Designing a minibinder against a Pseudomonas cupin domain-containing protein

The target was a cupin domain-containing protein from Pseudomonas.

Target sequence: MHTVPINRLSHSFATSYFDAQTAHEGQGTVLTSRVVTGPEWGCNFMDLVALLPKASIGLHEHGVNDSEIYIIISGEGEMVLAGKVFKVDQGFVLINPPRGRHALRNIGPALLKLVVLDILDR

Starting binder sequence: NDIEALKESIEELIEQLEISKARIEAGESDYVKQPIVIVKRLIKFLKEEGNPEFEDLIERLEKLLEEFEEIARQ

Predicted structure:
Amino acid sequence: MHTVPINRLSHSFATSYFDAQTAHEGQGTVLTSRVVTGPEWGCNFMDLVALLPKASIGLHEHGVNDSEIYIIISGEGEMVLAGKVFKVDQGFVLINPPRGRHALRNIGPALLKLVVLDILDR
Amino acid sequence: NDIEALKESIEELIEQLEISKARIEAGESDYVKQPIVIVKRLIKFLKEEGNPEFEDLIERLEKLLEEFEEIARQ
């Protein structure tokens, strides 16, 4: 029986290793931890993401072959998705299909925490 | 209250950074450069807020920065 180390199977906002993103794609500080890289577990990648207050993930477009799913864990955000602007908070699941454009801004006083799941189409 | 919510968020990040430091000290990680960048950005963010209620947090972050920089020099 193969055993996969627990540190490859269990990740948390409290204990994962984060990188600070530059503000050139959005504003402020966005912390990301890529917990899945490549298609190992059936997705292209999975990130734990935390935005400081007033920070944003900038408006951008996906390629033709992937969808990106945001799962809001906590905090308050403003989402741009499918030409709509709306508030999001804990429990929202946001699906950005191929060629979609989206953005997310932290509009609350606490961290905006989410999971980002990127799935290759097909 | 907004100030308290922000302080709690920063305290959560400090706890995360303390865990990262402990792992580096235990030889379980060599992920030193990224915490330094994160701490510097947190200090900058809090200083730009200009609120004296954040001075304690800034001091804790400045101490933590020095600790990470010392590890990086080794």

All structures and effects on binding described here were computed, and none was tested by experiment.

The binder bearing S9M and F45W was predicted to fall far short of the running best, then the starting design. In the first helix, S9 had sat against target A110 and L111 and hydrogen-bonded to the L111 backbone. In the second, F45 had rested on target L52 and P53. The variant could not be placed reliably. Both new side chains were larger, so crowding was a plausible cause.

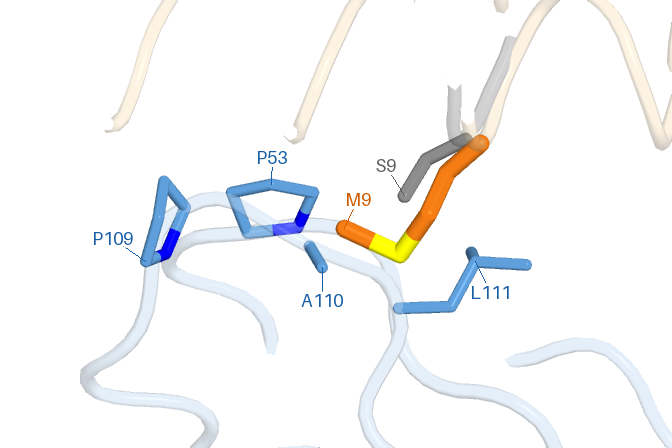
S9M near target P109, A110 and L111, with the variant laid onto the earlier pose, the old side chain gray, the new one orange and target residues blue. These views use one predicted model apiece and draw its polar contacts as dashes; only those that persist from model to model count as bonds in the text.

Flagging Q34N with E49W: probably much looser than the running best, by prediction. In the second helix, Q34 had only grazed target F18 and D19, whereas E49 had formed a salt bridge with target K54. No dependable pose emerged. Tryptophan could not keep that charge pairing, which made it the likelier culprit.

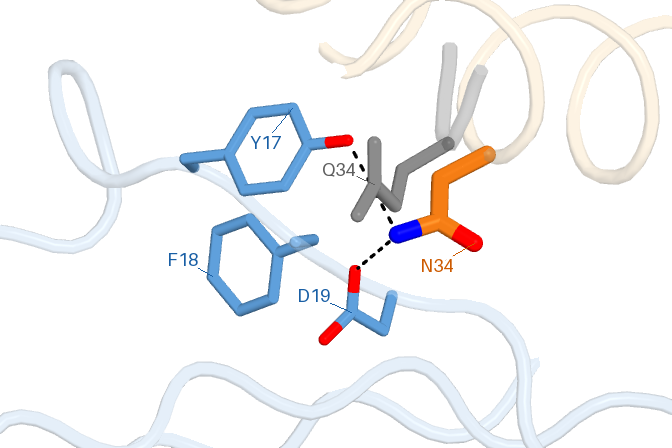
Q34N beside target Y17, F18 and D19.

As I read the prediction, Y31H with E49D was a loss for binding. The binder's loop residue Y31 had leaned on target Y17 and hydrogen-bonded to target D19, but histidine held no lasting contact. Aspartate kept the charge at position 49 yet lost the bridge to target K54, presumably for lack of reach. Binder S9 also slipped off target A110.

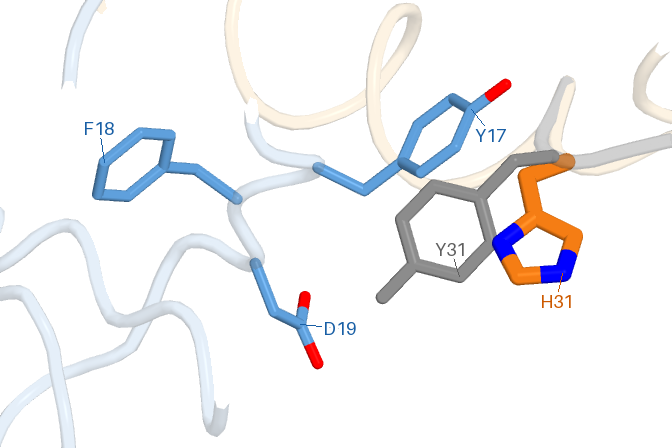
Y31H beside target Y17, F18 and D19.

With D2E, R23L, S29D and Q34R made, binding was expected to be much poorer. Binder E2 stayed on target P109, and R34 lay across target Y17, F18 and D19. However, L23 kept only arginine's contact with target Y17, giving up target T15 and the hydrogen bond to its backbone, while D29 scarcely reached Y17. Binder A5, S9 and Y31 lost packing too, suggesting a disturbance along the whole interface.

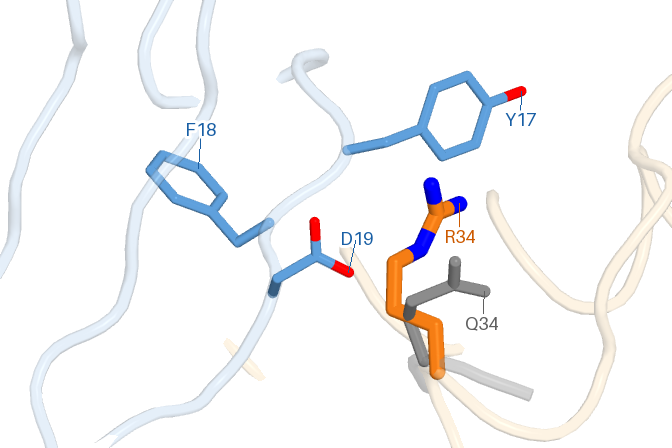
Q34R beside target Y17, F18 and D19.

The model suggested that E12K with E49R left affinity far lower than before. Binder E12, in the first helix, had paired with target K113, as E49 had with target K54. The variant had no credible bound arrangement, probably because both replacements put a positive charge opposite a lysine.

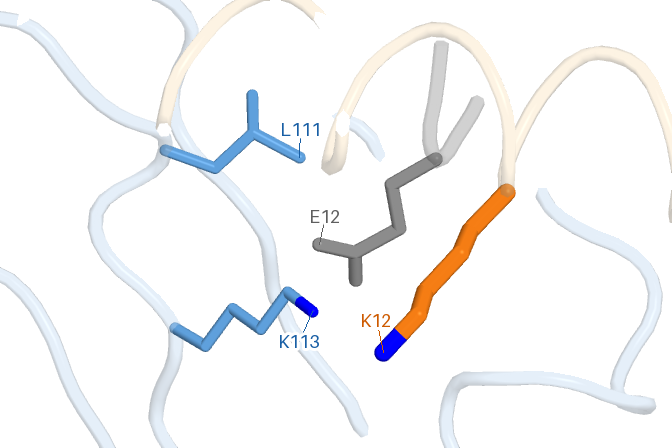
E12K beside target L111 and K113.

The binder bearing S9A and Y31W underperformed the running best by a wide predicted margin, and its position on the target was unresolved. Alanine lacked the hydroxyl that could bond to the backbone of target L111, and tryptophan displaced the tyrosine that had bonded to target D19. Alanine was too small to crowd the site, so any harm from it more likely came from the missing polar group.

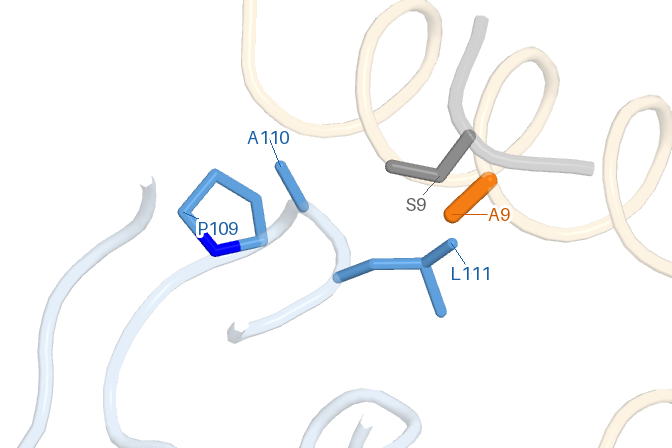
S9A beside target P109, A110 and L111.

Flagging S20Q, Y31H, V37K and R41H: probably tighter than the running best, according to the model. Binder S20 and V37 had hardly met the target. Now Q20, in the first helix, hydrogen-bonded to the backbone of target T15 and rested on target Y17. In the second helix, K37 formed a salt bridge with target D19 and both touched and hydrogen-bonded to target A20. H41 traded arginine's bond to the target Q21 backbone for one to target T29, packing against T29 and A20.

Binder H31 kept contact with target Y17 but not the bond to D19, while binder R23 and S29 came off Y17. Longer side chains reaching underused surface may have explained the gain, though none was tested alone. Y31H had also appeared in a losing variant, so its own effect was unclear. All four replacements were carried forward.

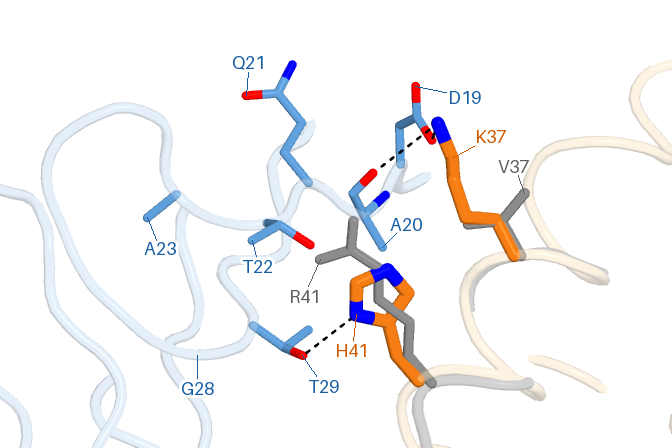
R41H and V37K among target D19, A20, Q21 and T29.

My reading of the model was that K7R with Q34K was a gain for binding. Binder position 7, in the first helix, stayed clear of the target either way. K34 kept glutamine's packing on target Y17 and D19 but lost a hydrogen bond to Y17, and binder P35 settled onto that ring. Extra positive charge near D19 may have helped, but arginine here had been part of a large loss, and the contacts did not fully explain the result. Both replacements joined the running best.

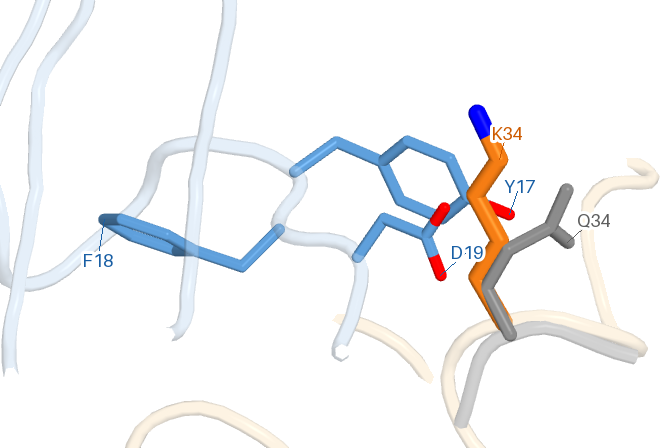
Q34K beside target Y17, F18 and D19.

Once L13V, L42R, F45I and E49L were made, predicted binding was much poorer, with no trustworthy pose. Binder L13 had covered target L31 and L111, while L42 and F45 had covered target L52, with F45 also on target P53. The variant shrank two of these hydrophobic side chains, put a charge in place of the third and removed the partner of target K54. Any of these could have undone the fit.

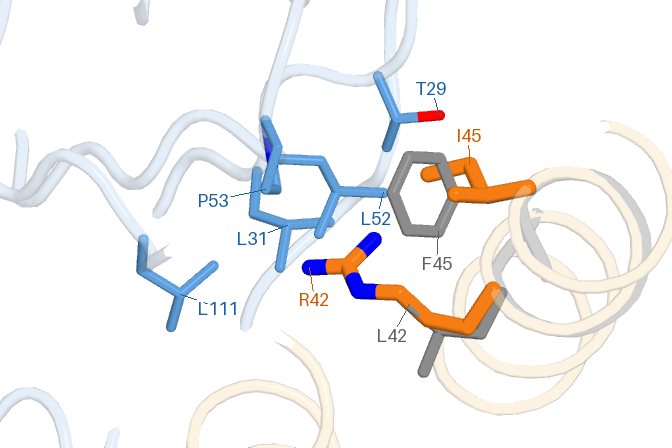
L42R and F45I near target L31, L52 and P53, with the variant laid onto the earlier pose.

The model suggested that D2V with S9E left affinity much lower. Binder V2 still touched target P109. E9 kept the bond to the target L111 backbone and formed a salt bridge with target K113, but left target A110. Meanwhile binder E12 lost its own bridge to K113, A5 lost target P109 and L13 lost L111. The new bridge thus seemed only to replace an existing one, at the cost of nearby packing.

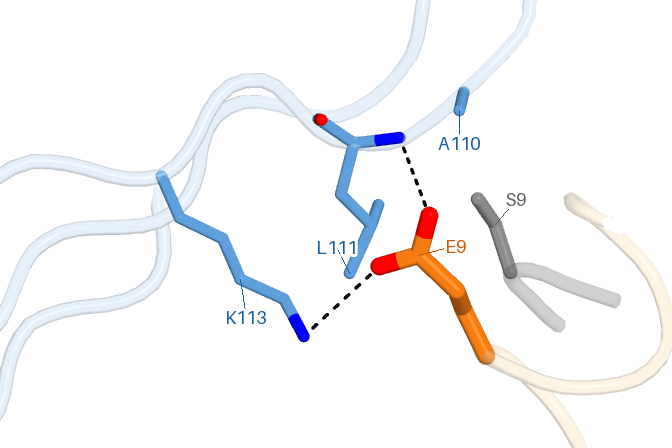
S9E beside target A110, L111 and K113.

The binder bearing E12M and P35Y was computed to underperform the running best badly. Uncharged M12 merely brushed target L111 and K113, while Y35 lay on target Y17 as proline had. Binder S9 lost its hold on target A110 and the L111 backbone, and binder Q20 lost its bond to target T15. New contacts between binder R23 and target Y17 evidently did not compensate.

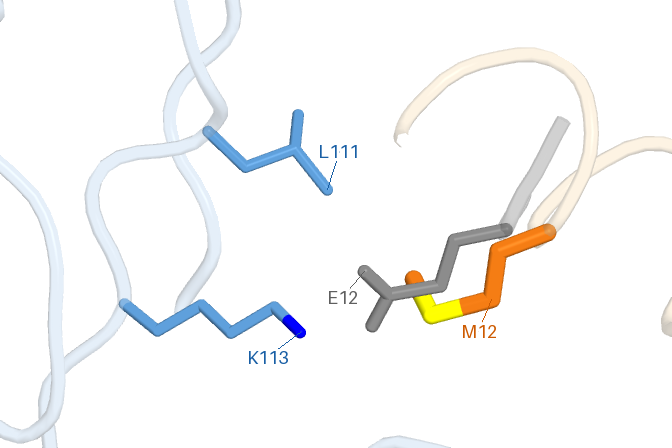
E12M beside target L111 and K113.

Flagging L6T with Q20Y: predicted to be tighter than the running best. Near the start of the first helix, T6 gave up leucine's contact with target P53 but hydrogen-bonded to the backbone of target P109 through both its side chain and its own backbone. Glutamine at position 20 had bonded to the backbone of target T15 and S16. Tyrosine bonded to that of S16 and F18 and lay against S16 and Y17. Binder I38 lost contact with target D19. Both new side chains offered hydroxyls to backbone in target loops, a plausible source of the gain, and both were kept.

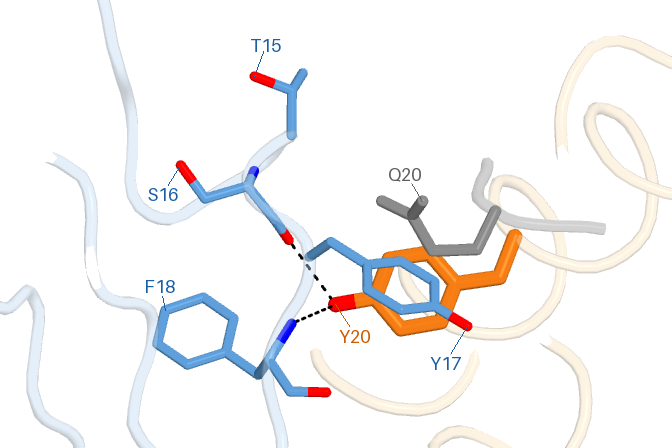
Q20Y beside target T15, S16, Y17 and F18.

Judging by the prediction, I counted Y20N, R23Q, K37T and I38V as a non-event for binding. Binder N20 still engaged target S16 and Y17, and Q23 kept the bond to the target T15 backbone while adding one to Y17. T37 stayed on target A20 without the salt bridge to target D19, and V38 held target F18 and L31 while also touching D19. Gains and losses may have cancelled, and the bridge appeared dispensable in this combination. The running best was unchanged.

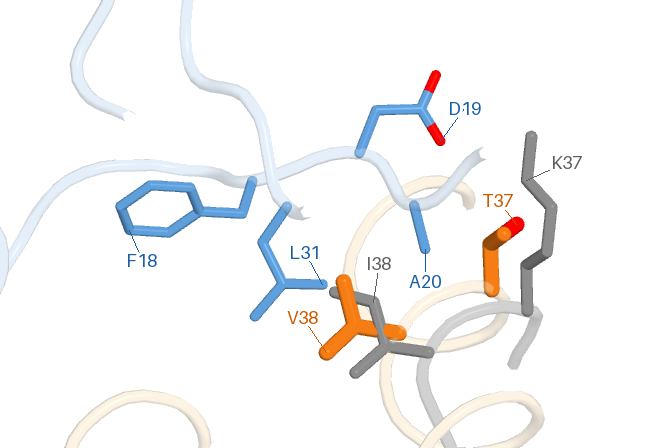
I38V and K37T among target F18, D19, A20 and L31.

With P35A and H41Q made, binding was expected to be comparable. Binder A35 no longer reached target Y17. Q41 lost histidine's contact with target A20 but preserved the packing and hydrogen bond to target T29. This suggested that the lost contacts were peripheral and that another neutral polar residue could serve T29. Neither replacement was adopted.

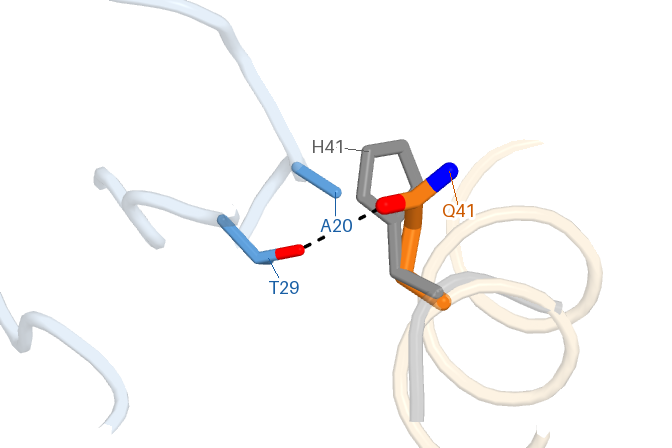
H41Q beside target A20 and T29.

The model suggested that Q16I, H31N, P35A and I38R left affinity far below the running best. Binder Q16 had hydrogen-bonded to the backbone of target F13 and rested on target F18, whereas isoleucine touched only target A14. N31 and A35 both let go of target Y17. R38 bonded to the F18 backbone and packed on target F18 and A20, but abandoned target L31. Since P35A had been tolerated earlier, I suspected the lost bond at position 16 and the charge at hydrophobic position 38.

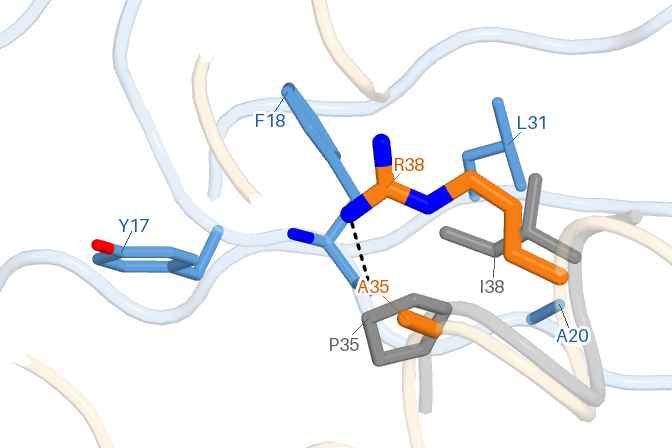
I38R and P35A among target Y17, F18, A20 and L31.

The binder bearing L13P and R23K underperformed the running best in the prediction. Binder P13 kept target L31 but lost target L111, and K23 dropped the bond to the target T15 backbone. Binder S9 picked up target P53 and P109, and binder I10 met target L52. Proline tends to distort helices, so these additions may have reflected a shifted first helix.

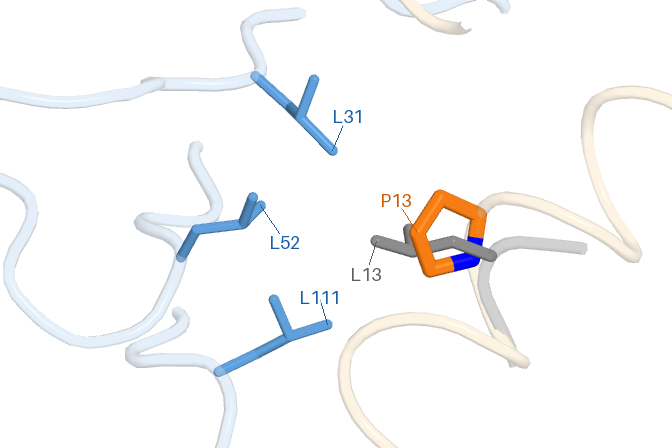
L13P beside target L31, L52 and L111.

Flagging A5E, I38L, H41Q and F45M: probably far looser than the running best, as modelled. Binder E5 remained on target P109, but neighboring T6 lost its backbone-to-backbone bond there. L38 kept target L31 without F18, and M45 kept target L52 without P53. Q41 held target T29 as it had in the earlier neutral variant, so the other replacements seemed likelier causes. Hydrophobic character alone had not preserved the packing.

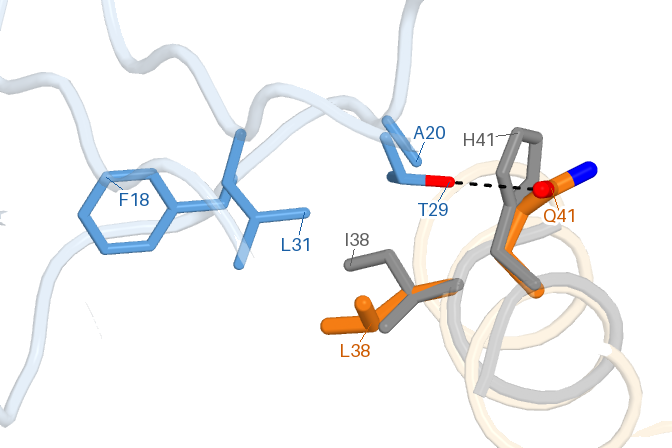
H41Q and I38L among target F18, A20, T29 and L31.

The way I saw it, T6W with H41K was a large predicted loss for binding. Binder W6 spread over target P53, K54 and P109 but forfeited threonine's hydrogen bonds, and binder S9 came off target A110. K41 still touched target A20 and T29 without bonding to T29. Broader contact apparently could not replace well-placed hydrogen bonds.

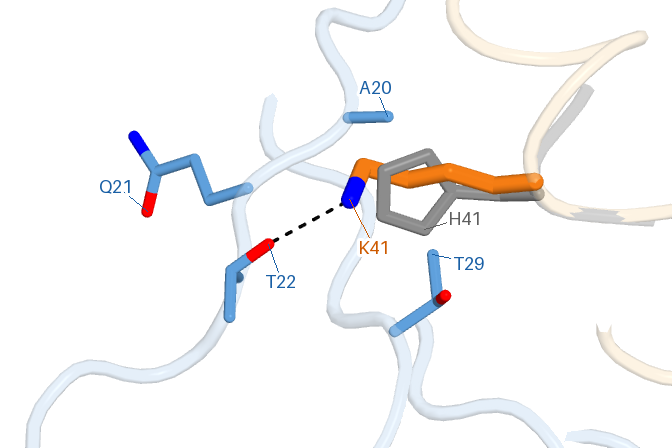
H41K beside target A20, Q21, T22 and T29.

The best design overall carried L6T, K7R, S20Y, Y31H, Q34K, V37K and R41H. It was predicted to bind far better than the starting design, with a confidently modelled interface.

Final binder sequence: NDIEATRESIEELIEQLEIYKARIEAGESDHVKKPIKIVKHLIKFLKEEGNPEFEDLIERLEKLLEEFEEIARQ

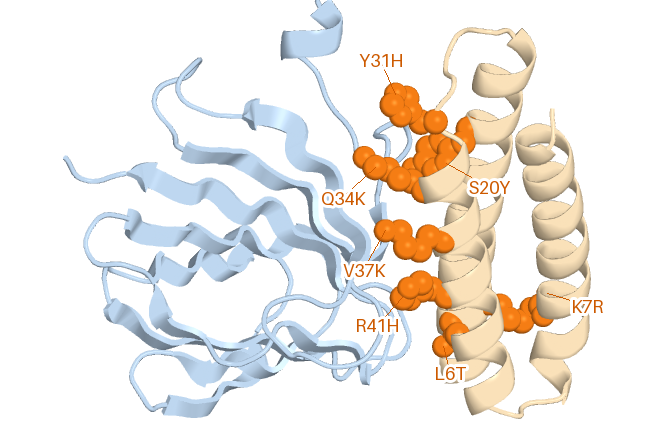
The whole final complex, with the target pale blue, the binder pale orange and side chains that differ from the start shown as orange spheres.

Because replacements always came in groups, the preferences at single positions remained inferences. The predictions favored a hydrophobic center, with binder L13, I38, L42 and F45 covering target F18, L31, L52, P53 and L111. Valine was tolerated at position 38, but every other change to this group came with a loss. They also favored glutamates at binder positions 12 and 49, opposite target K113 and K54.

Along the first helix, the predictions favored side chains able to bond to the target's backbone: small hydroxyl-bearing T6 and S9 for target P109 and L111, Q16 for target F13, tyrosine or asparagine at 20 for target S16, and arginine or glutamine at 23 for target T15. On the second helix, they favored histidine or glutamine at 41 for target T29. Lysines at binder 34 and 37 suited the surface around target D19, although threonine also served at 37.

The changes to avoid, on these predictions, were replacing binder S9, adding bulk at 6, putting proline at 13, introducing charge into the hydrophobic center, and shortening, neutralizing or reversing the glutamates that faced the target's lysines.